# Designing an antibody Fv against an archaeal glutamyl-tRNA reductase dimerisation domain-containing protein

The target was an archaeal tetrapyrrole biosynthesis glutamyl-tRNA reductase dimerisation domain-containing protein.

Target sequence: MVHNRNKLIDLFIGNISNSIVHKILEKAIDNEEIVSRYEKELLNSWEIAKKYREKINPKTKLPEKDIEYVKDKIIKKVRKELVLRISKGYENIDLNLIEKLVDESLEKMEII

Starting Fv, numbered sequentially along each chain: VH: EVQLVQSGAEVKKPGSSVKVSCKASGGSFTRSAFSWVRQAPGQGLEWMGGIVVIFGTANYAQKFQGRVTITADESTSTAYMELSSLRSEDTAVYYCARTQPEFISILAGISSWGQGTLVTVSS VL: NFMLTQPHSVSESPGKTVTISCTRSSGNIGNSFVYWYQQRPGSAPTTVIYRRDERPSGVPDRFSGSIDSSSNSASLTISGLKTEDEADYYCQSSDRSLYALVFGGGTKLTVL

Computed backbone of the complex, before any changes:
């Protein structure tokens, strides 16, 4: 299936956001069985995000407008999902990690 | 089969730095996490820190925070550990260690060990 | 954070069974994976038990691991002891709050 550029960006955002959520959750969860399941899902989402990134031009740093859009959307998705988990009684989730991990992930994916 | 080959032994003066390399072959380097573990003469194993290659993030034991830097170079499949401001107490064998390949976490257990690198710190 | 405590040394005769304990000072060891490493003199460690009780390929089935939640401890059991089993043995678990590996102090096994 061929997707237009805007759709590819949104698919990338969805998958990288899921990966970052699970990376933050694994630092907070004190149960290795749950963490090990999450790590397999986290890696799969990361690999899917990488495959979408490879279909998005330019292959190096994106235009500033796209960087701003991607970063804003990822931060909002990650925060929303983590806040939901906190409301369900999850403990030790560090929301201060969001921007750091988003920046690191976008650098690794050559978005920035 | 995964193999980890470390750089050779080093003799260092106090106050200097050492950088130990760990070349990985076999398996997926990018889907790996690496730890650095040292062992002073006659002592046990001491975790120093580790890195998750695919995310490029390193974490350090509190004892070494500020003195240790752990990096990975995907193009050469090589992990590095640099320890600065060396003291005589830093004399040890330094091991690189690769976590289980199914788990891309520093906190997973170790599946492969390097041969070790002796670093001797003496005046 | 927590410590893993092992006996300093154990000894036993060839053909007999030895158990090496690994006691966690705080938290619940049942939520954690525990790994065991063998280190023969002058050699790098090797892994003999994954995730509580799994043996890597090539490790004899006379090596077994277990968890006892009531005493908050893990155990490495070696049956049918051979002189080649003479080594230092380390347990390892993880401290998720510090995001760090924790090793036990090591146990010297002598086969007499």
């Amino acid at each position: 299936m061929v997707h237009n550029r805007n759709k590819l960006i949104d698919l990338f955002i969805g998958n990288i956001s899921n990966s970052i959520v699970h990376k933050i959750l694994e630092k907070a969860i004190d149960n290795e069985e749950i963490v090990s399941r999450y790590e397999k899902e986290l890696l799969n989402s990361w690999e899917i995000a990488k495959k979408y990134r490879e279909k998005i031009n330019p292959k190096t740093k994106l235009p500033e407008k796209d960087i701003e859009y991607v970063k804003d959307k990822i931060i909002k998705k990650v925060r929303k999902e983590l806040v939901l988990r906190i409301s369900k009684g999850y403990e030790n989730i560090d929301l201060n990690l969001i921007e750091k991990l988003v920046d690191e992930s976008l650098e690794k994916m050559e978005i920035i | 089969e995964v193999q980890l080959v470390q750089s050779g032994a080093e003799v260092k003066k106090p106050g200097s730095s050492v950088k130990v390399s760990c070349k990985a072959s076999g398996g997926s380097f990018t889907r790996s996490a690496f730890s650095w573990v040292r062992q002073a003469p006659g002592q046990g194993l001491e975790w120093m820190g580790g890195i998750v290659v695919i995310f490029g993030t390193a974490n350090y034991a509190q004892k070494f925070q500020g003195r240790v830097t752990i990096t990975a170079d995907e193009s050469t499949s090589t992990a590095y550990m640099e320890l600065s401001s060396l003291r005589s107490e830093d004399t040890a064998v330094y091991y690189c260690a690769r976590t289980q390949p199914e788990f891309i976490s520093i906190l997973a257990g170790i599946s492969s060990w390097g041969q070790g690198t002796l670093v001797t710190v003496s005046s | 954070n927590f410590m893993l405590t092992q006996p300093h040394s154990v000894s036993e005769s060839p053909g007999k069974t030895v158990t090496i304990s690994c006691t966690r000072s705080s938290g619940n060891i049942g939520n954690s994976f525990v790994y065991w490493y063998q280190q023969r003199p002058g050699s790098a460690p090797t892994t003999v038990i994954y995730r509580r009780d799994e043996r890597p390929s090539g490790v004899p089935d006379r090596f077994s691991g277990s968890i006892d939640s009531s005493s908050n401890s893990a155990s490495l059991t070696i049956s049918g002891l051979k002189t080649e089993d003479e080594a230092d043995y380390y347990c390892q678990s993880s401290d998720r709050s510090l995001y760090a590996l924790v090793f036990g102090g090591g146990t010297k096994l002598t086969v007499l």

Every structure and outcome here came from computational prediction, and none was measured at the bench.

## Trial 1: VH R to V at position 31, VH S to H at position 105, VL N to K at position 31

Together, these changes were predicted to impair binding. In the parent, VH R31 had formed a salt bridge with target E47, VH S105 had hydrogen-bonded to target E39, and VL N31 had held the backbone of target D30 and E32. The variant could not be placed reliably, leaving the cause unresolved.

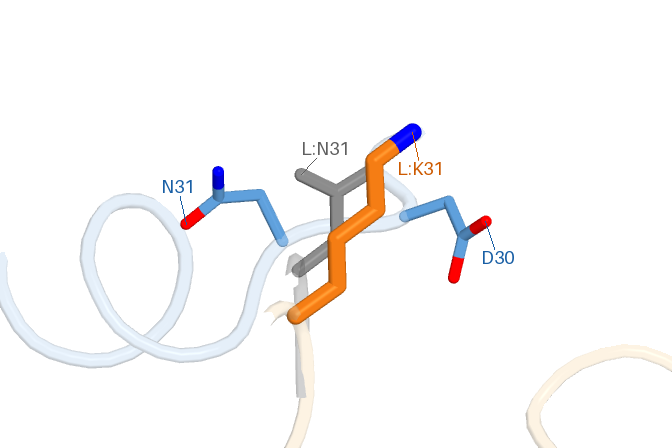
VL N to K at position 31 beside target D30 and N31, with the old side chain gray, the new one orange and target residues blue. These views use one predicted model apiece and draw its polar contacts as dashes; the text counts only contacts that most of the models share.

## Trial 2: VH N to Y at position 59, VH I to L at position 104, VL R to F at position 52

This set was predicted to impair binding severely and gave no trustworthy structure. VH N59 had lacked a steady partner, but VH I104 had rested against target L42 and L43, and VL R52 had paired with target E33. Phenylalanine cannot make that salt bridge, which may have contributed.

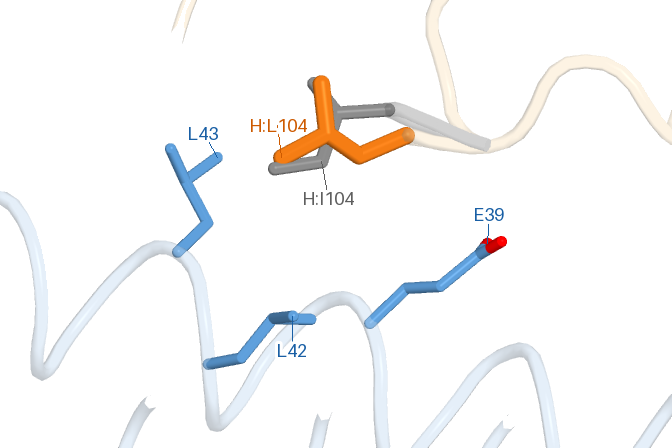
VH I to L at position 104, with target E39, L42 and L43.

## Trial 3: VL F to H at position 33

Histidine here was predicted to impair binding. VL F33 had lain against target E32 and E33. A smaller, more polar ring may have covered them less well, although the variant's placement was too uncertain to tell.

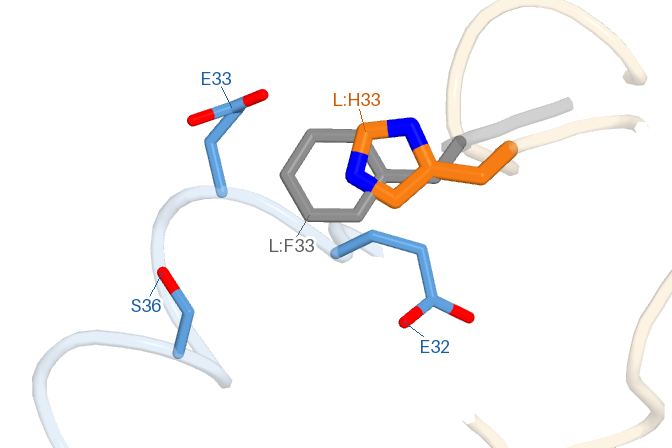
VL F to H at position 33, with target E32, E33 and S36.

## Trial 4: VH A to M at position 108

The change to methionine was predicted to improve binding and was carried forward. Alanine had made no consistent contact, whereas VH M108 reached target V35. Backbone hydrogen bonds also appeared from VH I104 and S105 to target E39, and from VL F33 to target E32. The longer nonpolar side chain plausibly filled a gap and settled the neighbouring loops.

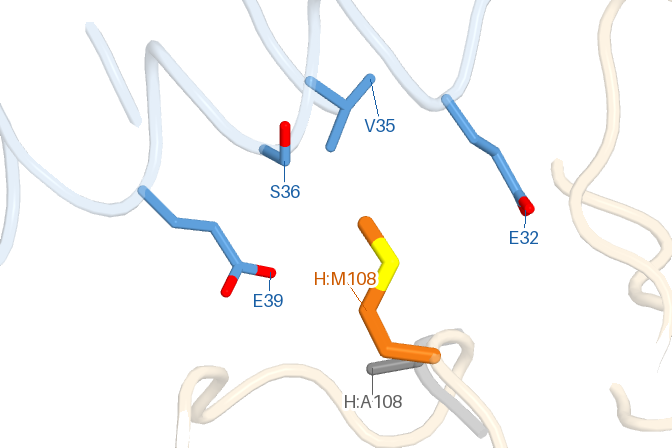
VH A to M at position 108, with target E32, V35, S36 and E39.

## Trial 5: VH I to V at position 104

Valine left predicted binding essentially unchanged and was not adopted. Like isoleucine, it touched target L43 and made a backbone hydrogen bond to target E39, so the extra carbon seemed dispensable.

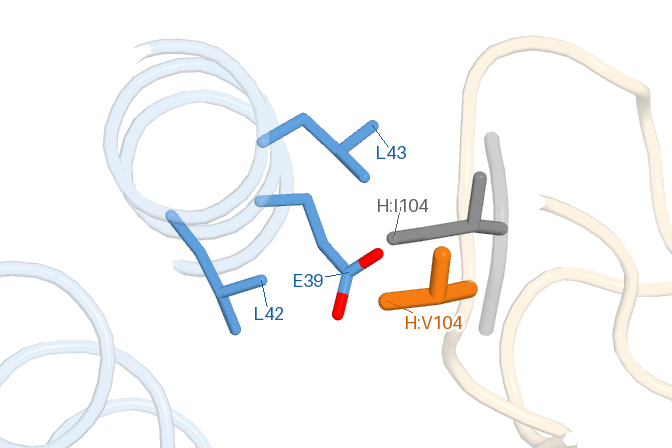
VH I to V at position 104, with target E39, L42 and L43.

## Trial 6: VH I to F at position 54

Introducing phenylalanine was predicted to impair binding. VH F54 kept the contact with target W46 and added a backbone hydrogen bond to target K108, but VH F55 lost its own contact with the tryptophan. The larger ring may have crowded its neighbour.

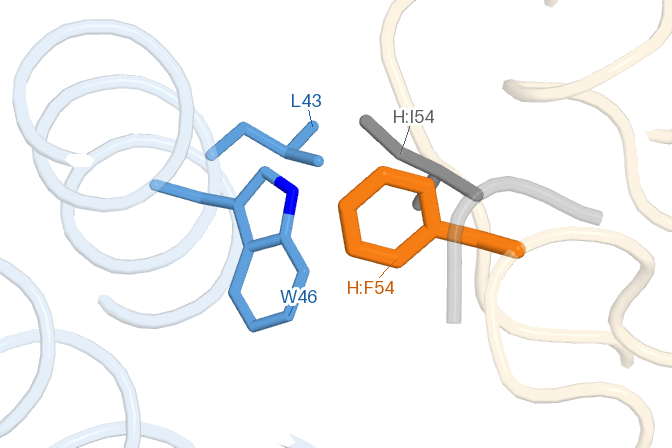
VH I to F at position 54, with target L43 and W46.

## Trial 7: VL N to S at position 31

Serine was predicted to impair binding greatly, and no dependable complex emerged. VL N31 had leaned on target D30 and shared a backbone-to-backbone hydrogen bond with target E32. Serine has the same backbone groups, which suggested that the asparagine side chain helped hold this arrangement.

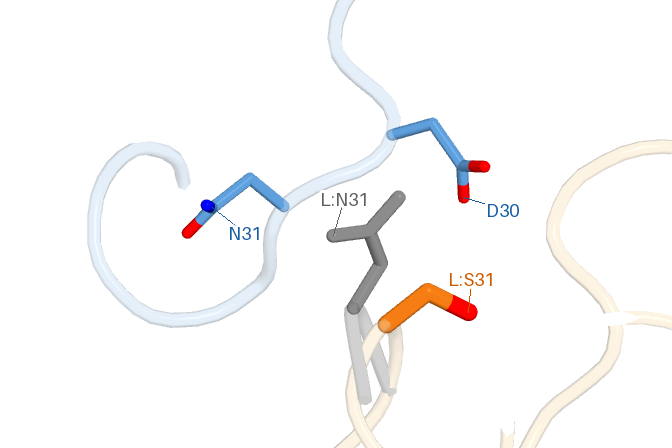
VL N to S at position 31, with target D30 and N31.

## Trial 8: VL S to T at position 94

The change to threonine was predicted to impair binding. Serine had only grazed target E32, while VL T94 packed against it and hydrogen-bonded to it. These added contacts did not explain the result.

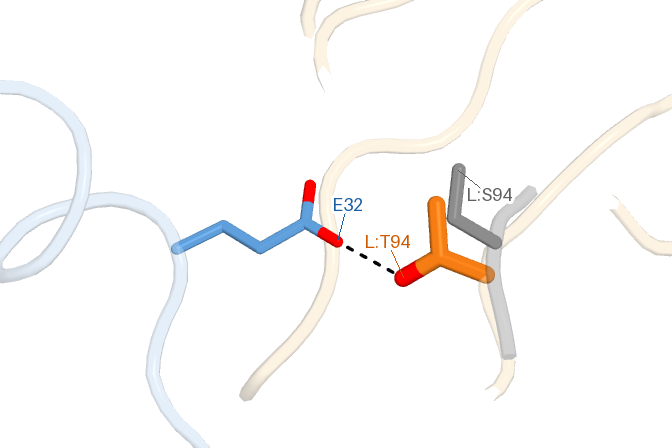
VL S to T at position 94, with target E32.

## Trial 9: VH V to D at position 52, VH E to G at position 102, VH I to V at position 104

This combination was predicted to improve binding and became the parent. Neither VH V52 nor E102 had engaged the target steadily. Now VH D52 formed a salt bridge with target K23, VH G102 brushed target L43, and VH V104 shifted its packing from target L43 to L42. VH F55 also reached target L101, though VH M108 left target V35.

Since valine alone had been neutral, the new salt bridge or the removal of a glutamate near an acidic surface seemed likelier causes, but neither was tested separately.

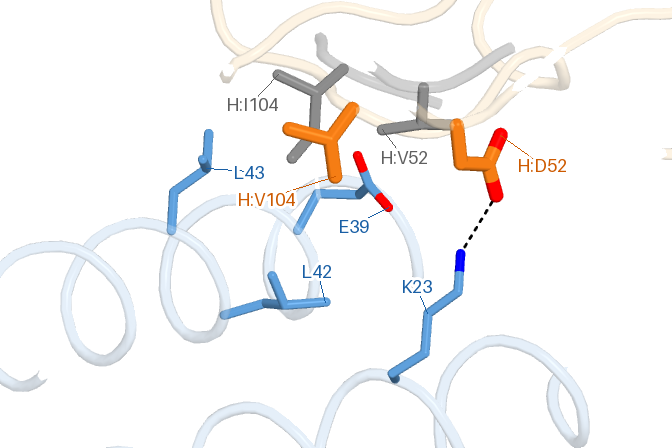
VH I to V at position 104 and V to D at position 52, with target K23, E39, L42 and L43.

## Trial 10: VL Y to H at position 99

Replacing this tyrosine with histidine was predicted to impair binding. VL Y99 had hydrogen-bonded to target K23. Histidine, probably too short to span the distance, found no lasting contact.

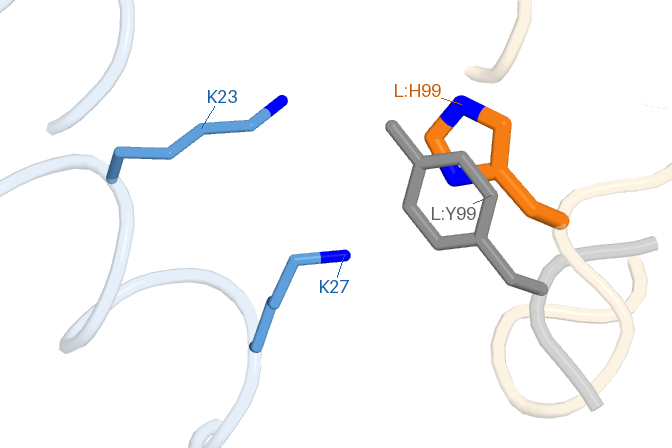
VL Y to H at position 99, with target K23 and K27.

## Trial 11: VH I to W at position 54, VH V to F at position 104, VL R to K at position 96

These changes were predicted to impair binding sharply, leaving the Fv's placement uncertain. VL R96 had hydrogen-bonded to the backbone of target E26 and I29, paired with target E32 and lain against target V35. Lysine could hardly reproduce that branched network, though added bulk where VH I54 and V104 had met target W46 and L42 may also have mattered.

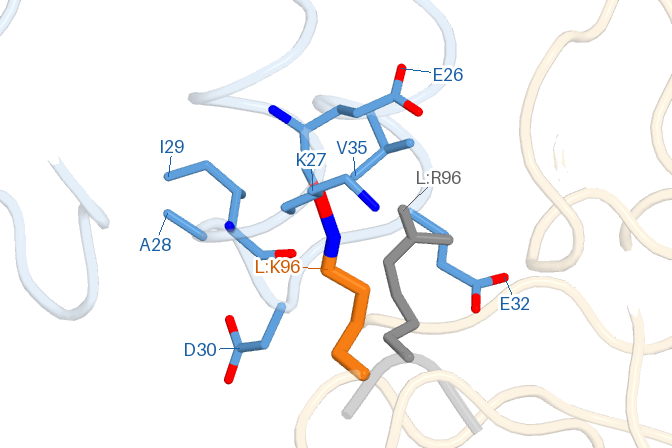
VL R to K at position 96, with target residues including E26, I29, E32 and V35.

## Trial 12: VH F to R at position 55, VH G to I at position 102, VL S to G at position 32

The three together were predicted to impair binding severely, and yielded no reliable structure. VH F55 had nestled among target K23, L42, W46 and L101, whereas VH G102 and VL S32 had made only glancing contacts. Putting a positive charge into that largely hydrophobic patch, beside a lysine, was a plausible but unproven cause.

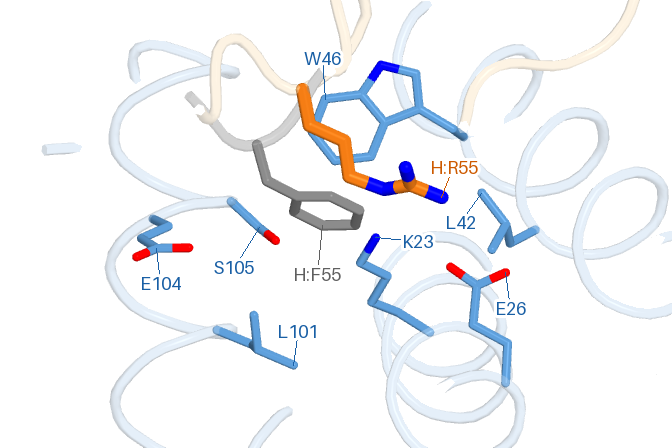
VH F to R at position 55, with target residues including K23, L42, W46 and L101.

## Trial 13: VH D to S at position 52, VH V to Y at position 104, VL N to T at position 31

In combination, these changes were predicted to impair binding. VH Y104 added a hydrogen bond to target E26, and VL T31 preserved the bonds to target D30 and E32. However, VH S52 gave up the salt bridge with target K23, and VH V53 and F55 lost target K108 and L101 respectively. Those CDR-H2 losses may have outweighed the gains.

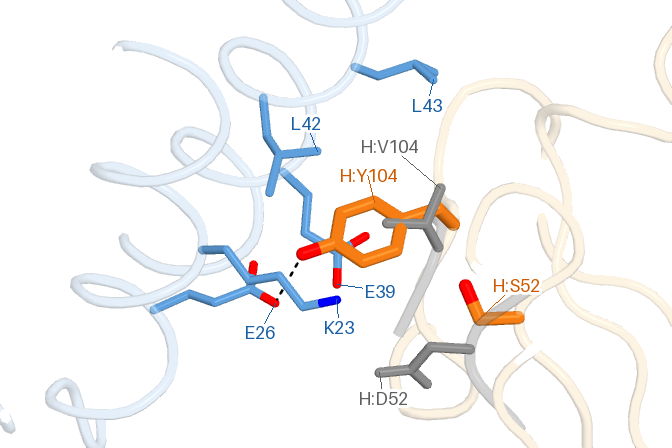
VH V to Y at position 104 and D to S at position 52, with target K23, E26, E39, L42 and L43.

## Trial 14: VH D to V at position 52, VH F to Q at position 103, VL E to K at position 54

This trio was predicted to impair binding greatly. The salt bridge from VH D52 to target K23 again disappeared, and VH Q103 traded packing against target S36 and E39 for a hydrogen bond to that serine. VL position 54 had no steady target contact either way. The lost charge pair probably contributed, though its share was unclear.

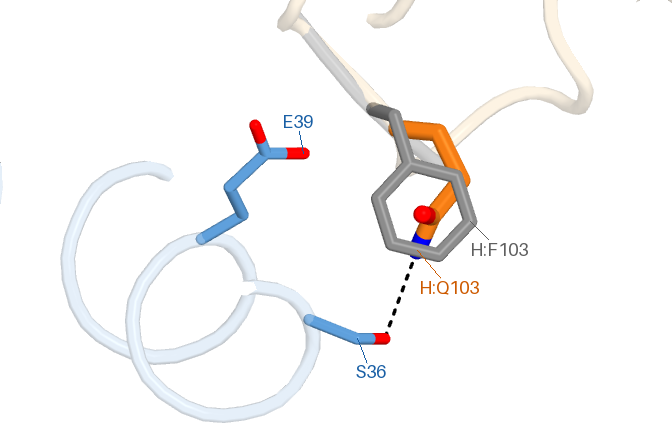
VH F to Q at position 103, with target S36 and E39.

## Trial 15: VH S to H at position 105

On its own, this histidine was predicted to impair binding. It retained serine's backbone hydrogen bond to target E39 and added packing against target E26 and E39, but VL R96 lost its salt bridge and packing with target E32. The ring apparently disturbed a more valuable interaction than it supplied.

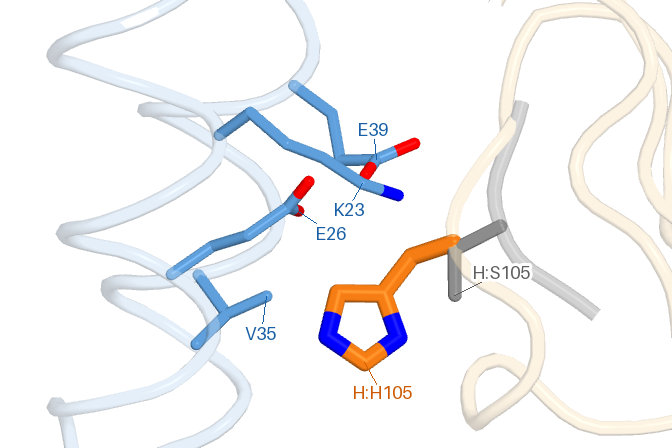
VH S to H at position 105, with target K23, E26, V35 and E39.

## Trial 16: VH F to D at position 103

Aspartate was predicted to improve binding and was kept. Phenylalanine had rested against target S36 and E39, whereas VH D103 put a negative charge near that glutamate. This would ordinarily be repulsive, so the contacts offered no explanation.

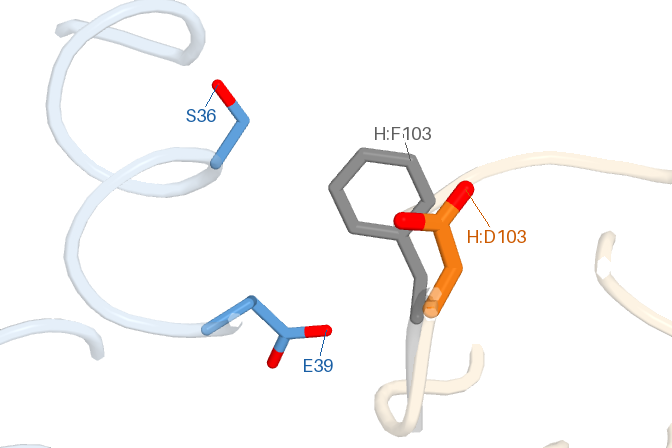
VH F to D at position 103, with target S36 and E39.

## The final design and what the predictions favored

The best design came from trial 16 and was predicted to bind far better than the start. Its changes were all in VH: V to D at position 52, E to G at position 102, F to D at position 103, I to V at position 104 and A to M at position 108.

Final Fv: VH: EVQLVQSGAEVKKPGSSVKVSCKASGGSFTRSAFSWVRQAPGQGLEWMGGIDVIFGTANYAQKFQGRVTITADESTSTAYMELSSLRSEDTAVYYCARTQPGDVSILMGISSWGQGTLVTVSS VL: NFMLTQPHSVSESPGKTVTISCTRSSGNIGNSFVYWYQQRPGSAPTTVIYRRDERPSGVPDRFSGSIDSSSNSASLTISGLKTEDEADYYCQSSDRSLYALVFGGGTKLTVL

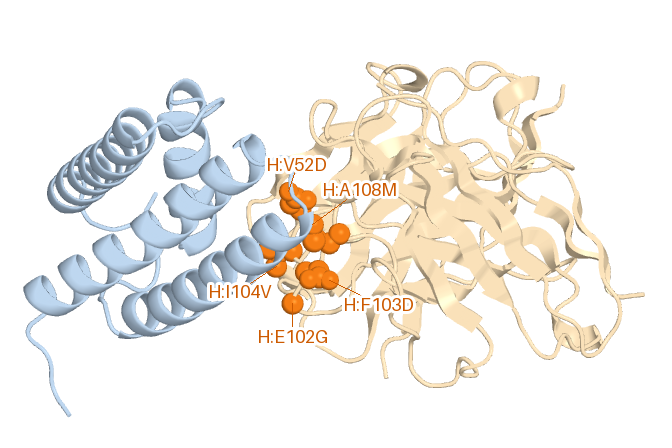
The final complex, with the target pale blue, the binder pale orange and side chains that differ from the start as orange spheres.

The predictions favored moderately sized hydrophobic groups on the target's helices: VH I54 against target W46, aromatic VH F55 among target L42, W46 and L101, and valine or isoleucine at VH 104 beside target L42 and L43. VH 108 benefited from methionine's reach, while a small serine suited VH 105, whose backbone bonded to target E39. Aspartate was preferred to phenylalanine at VH 103, for unclear reasons.

Around this packing, the favored design met target K23 with acidic VH D52 and the long polar ring of VL Y99, and kept salt bridges from VH R31 and E74 to target E47 and K108 respectively. The amide of VL N31, the phenyl ring of VL F33 and the guanidinium of VL R96 held the target's loop around D30 and the adjoining helices.

The predictions argued against shortening VL N31 or Y99, making VL F33 more polar, or adding bulk at VH 54, VH 105 or VL 94, even where that created new contacts. They also disfavored replacing VH D52, VH F55 or VL R96, although that evidence came only from combined changes.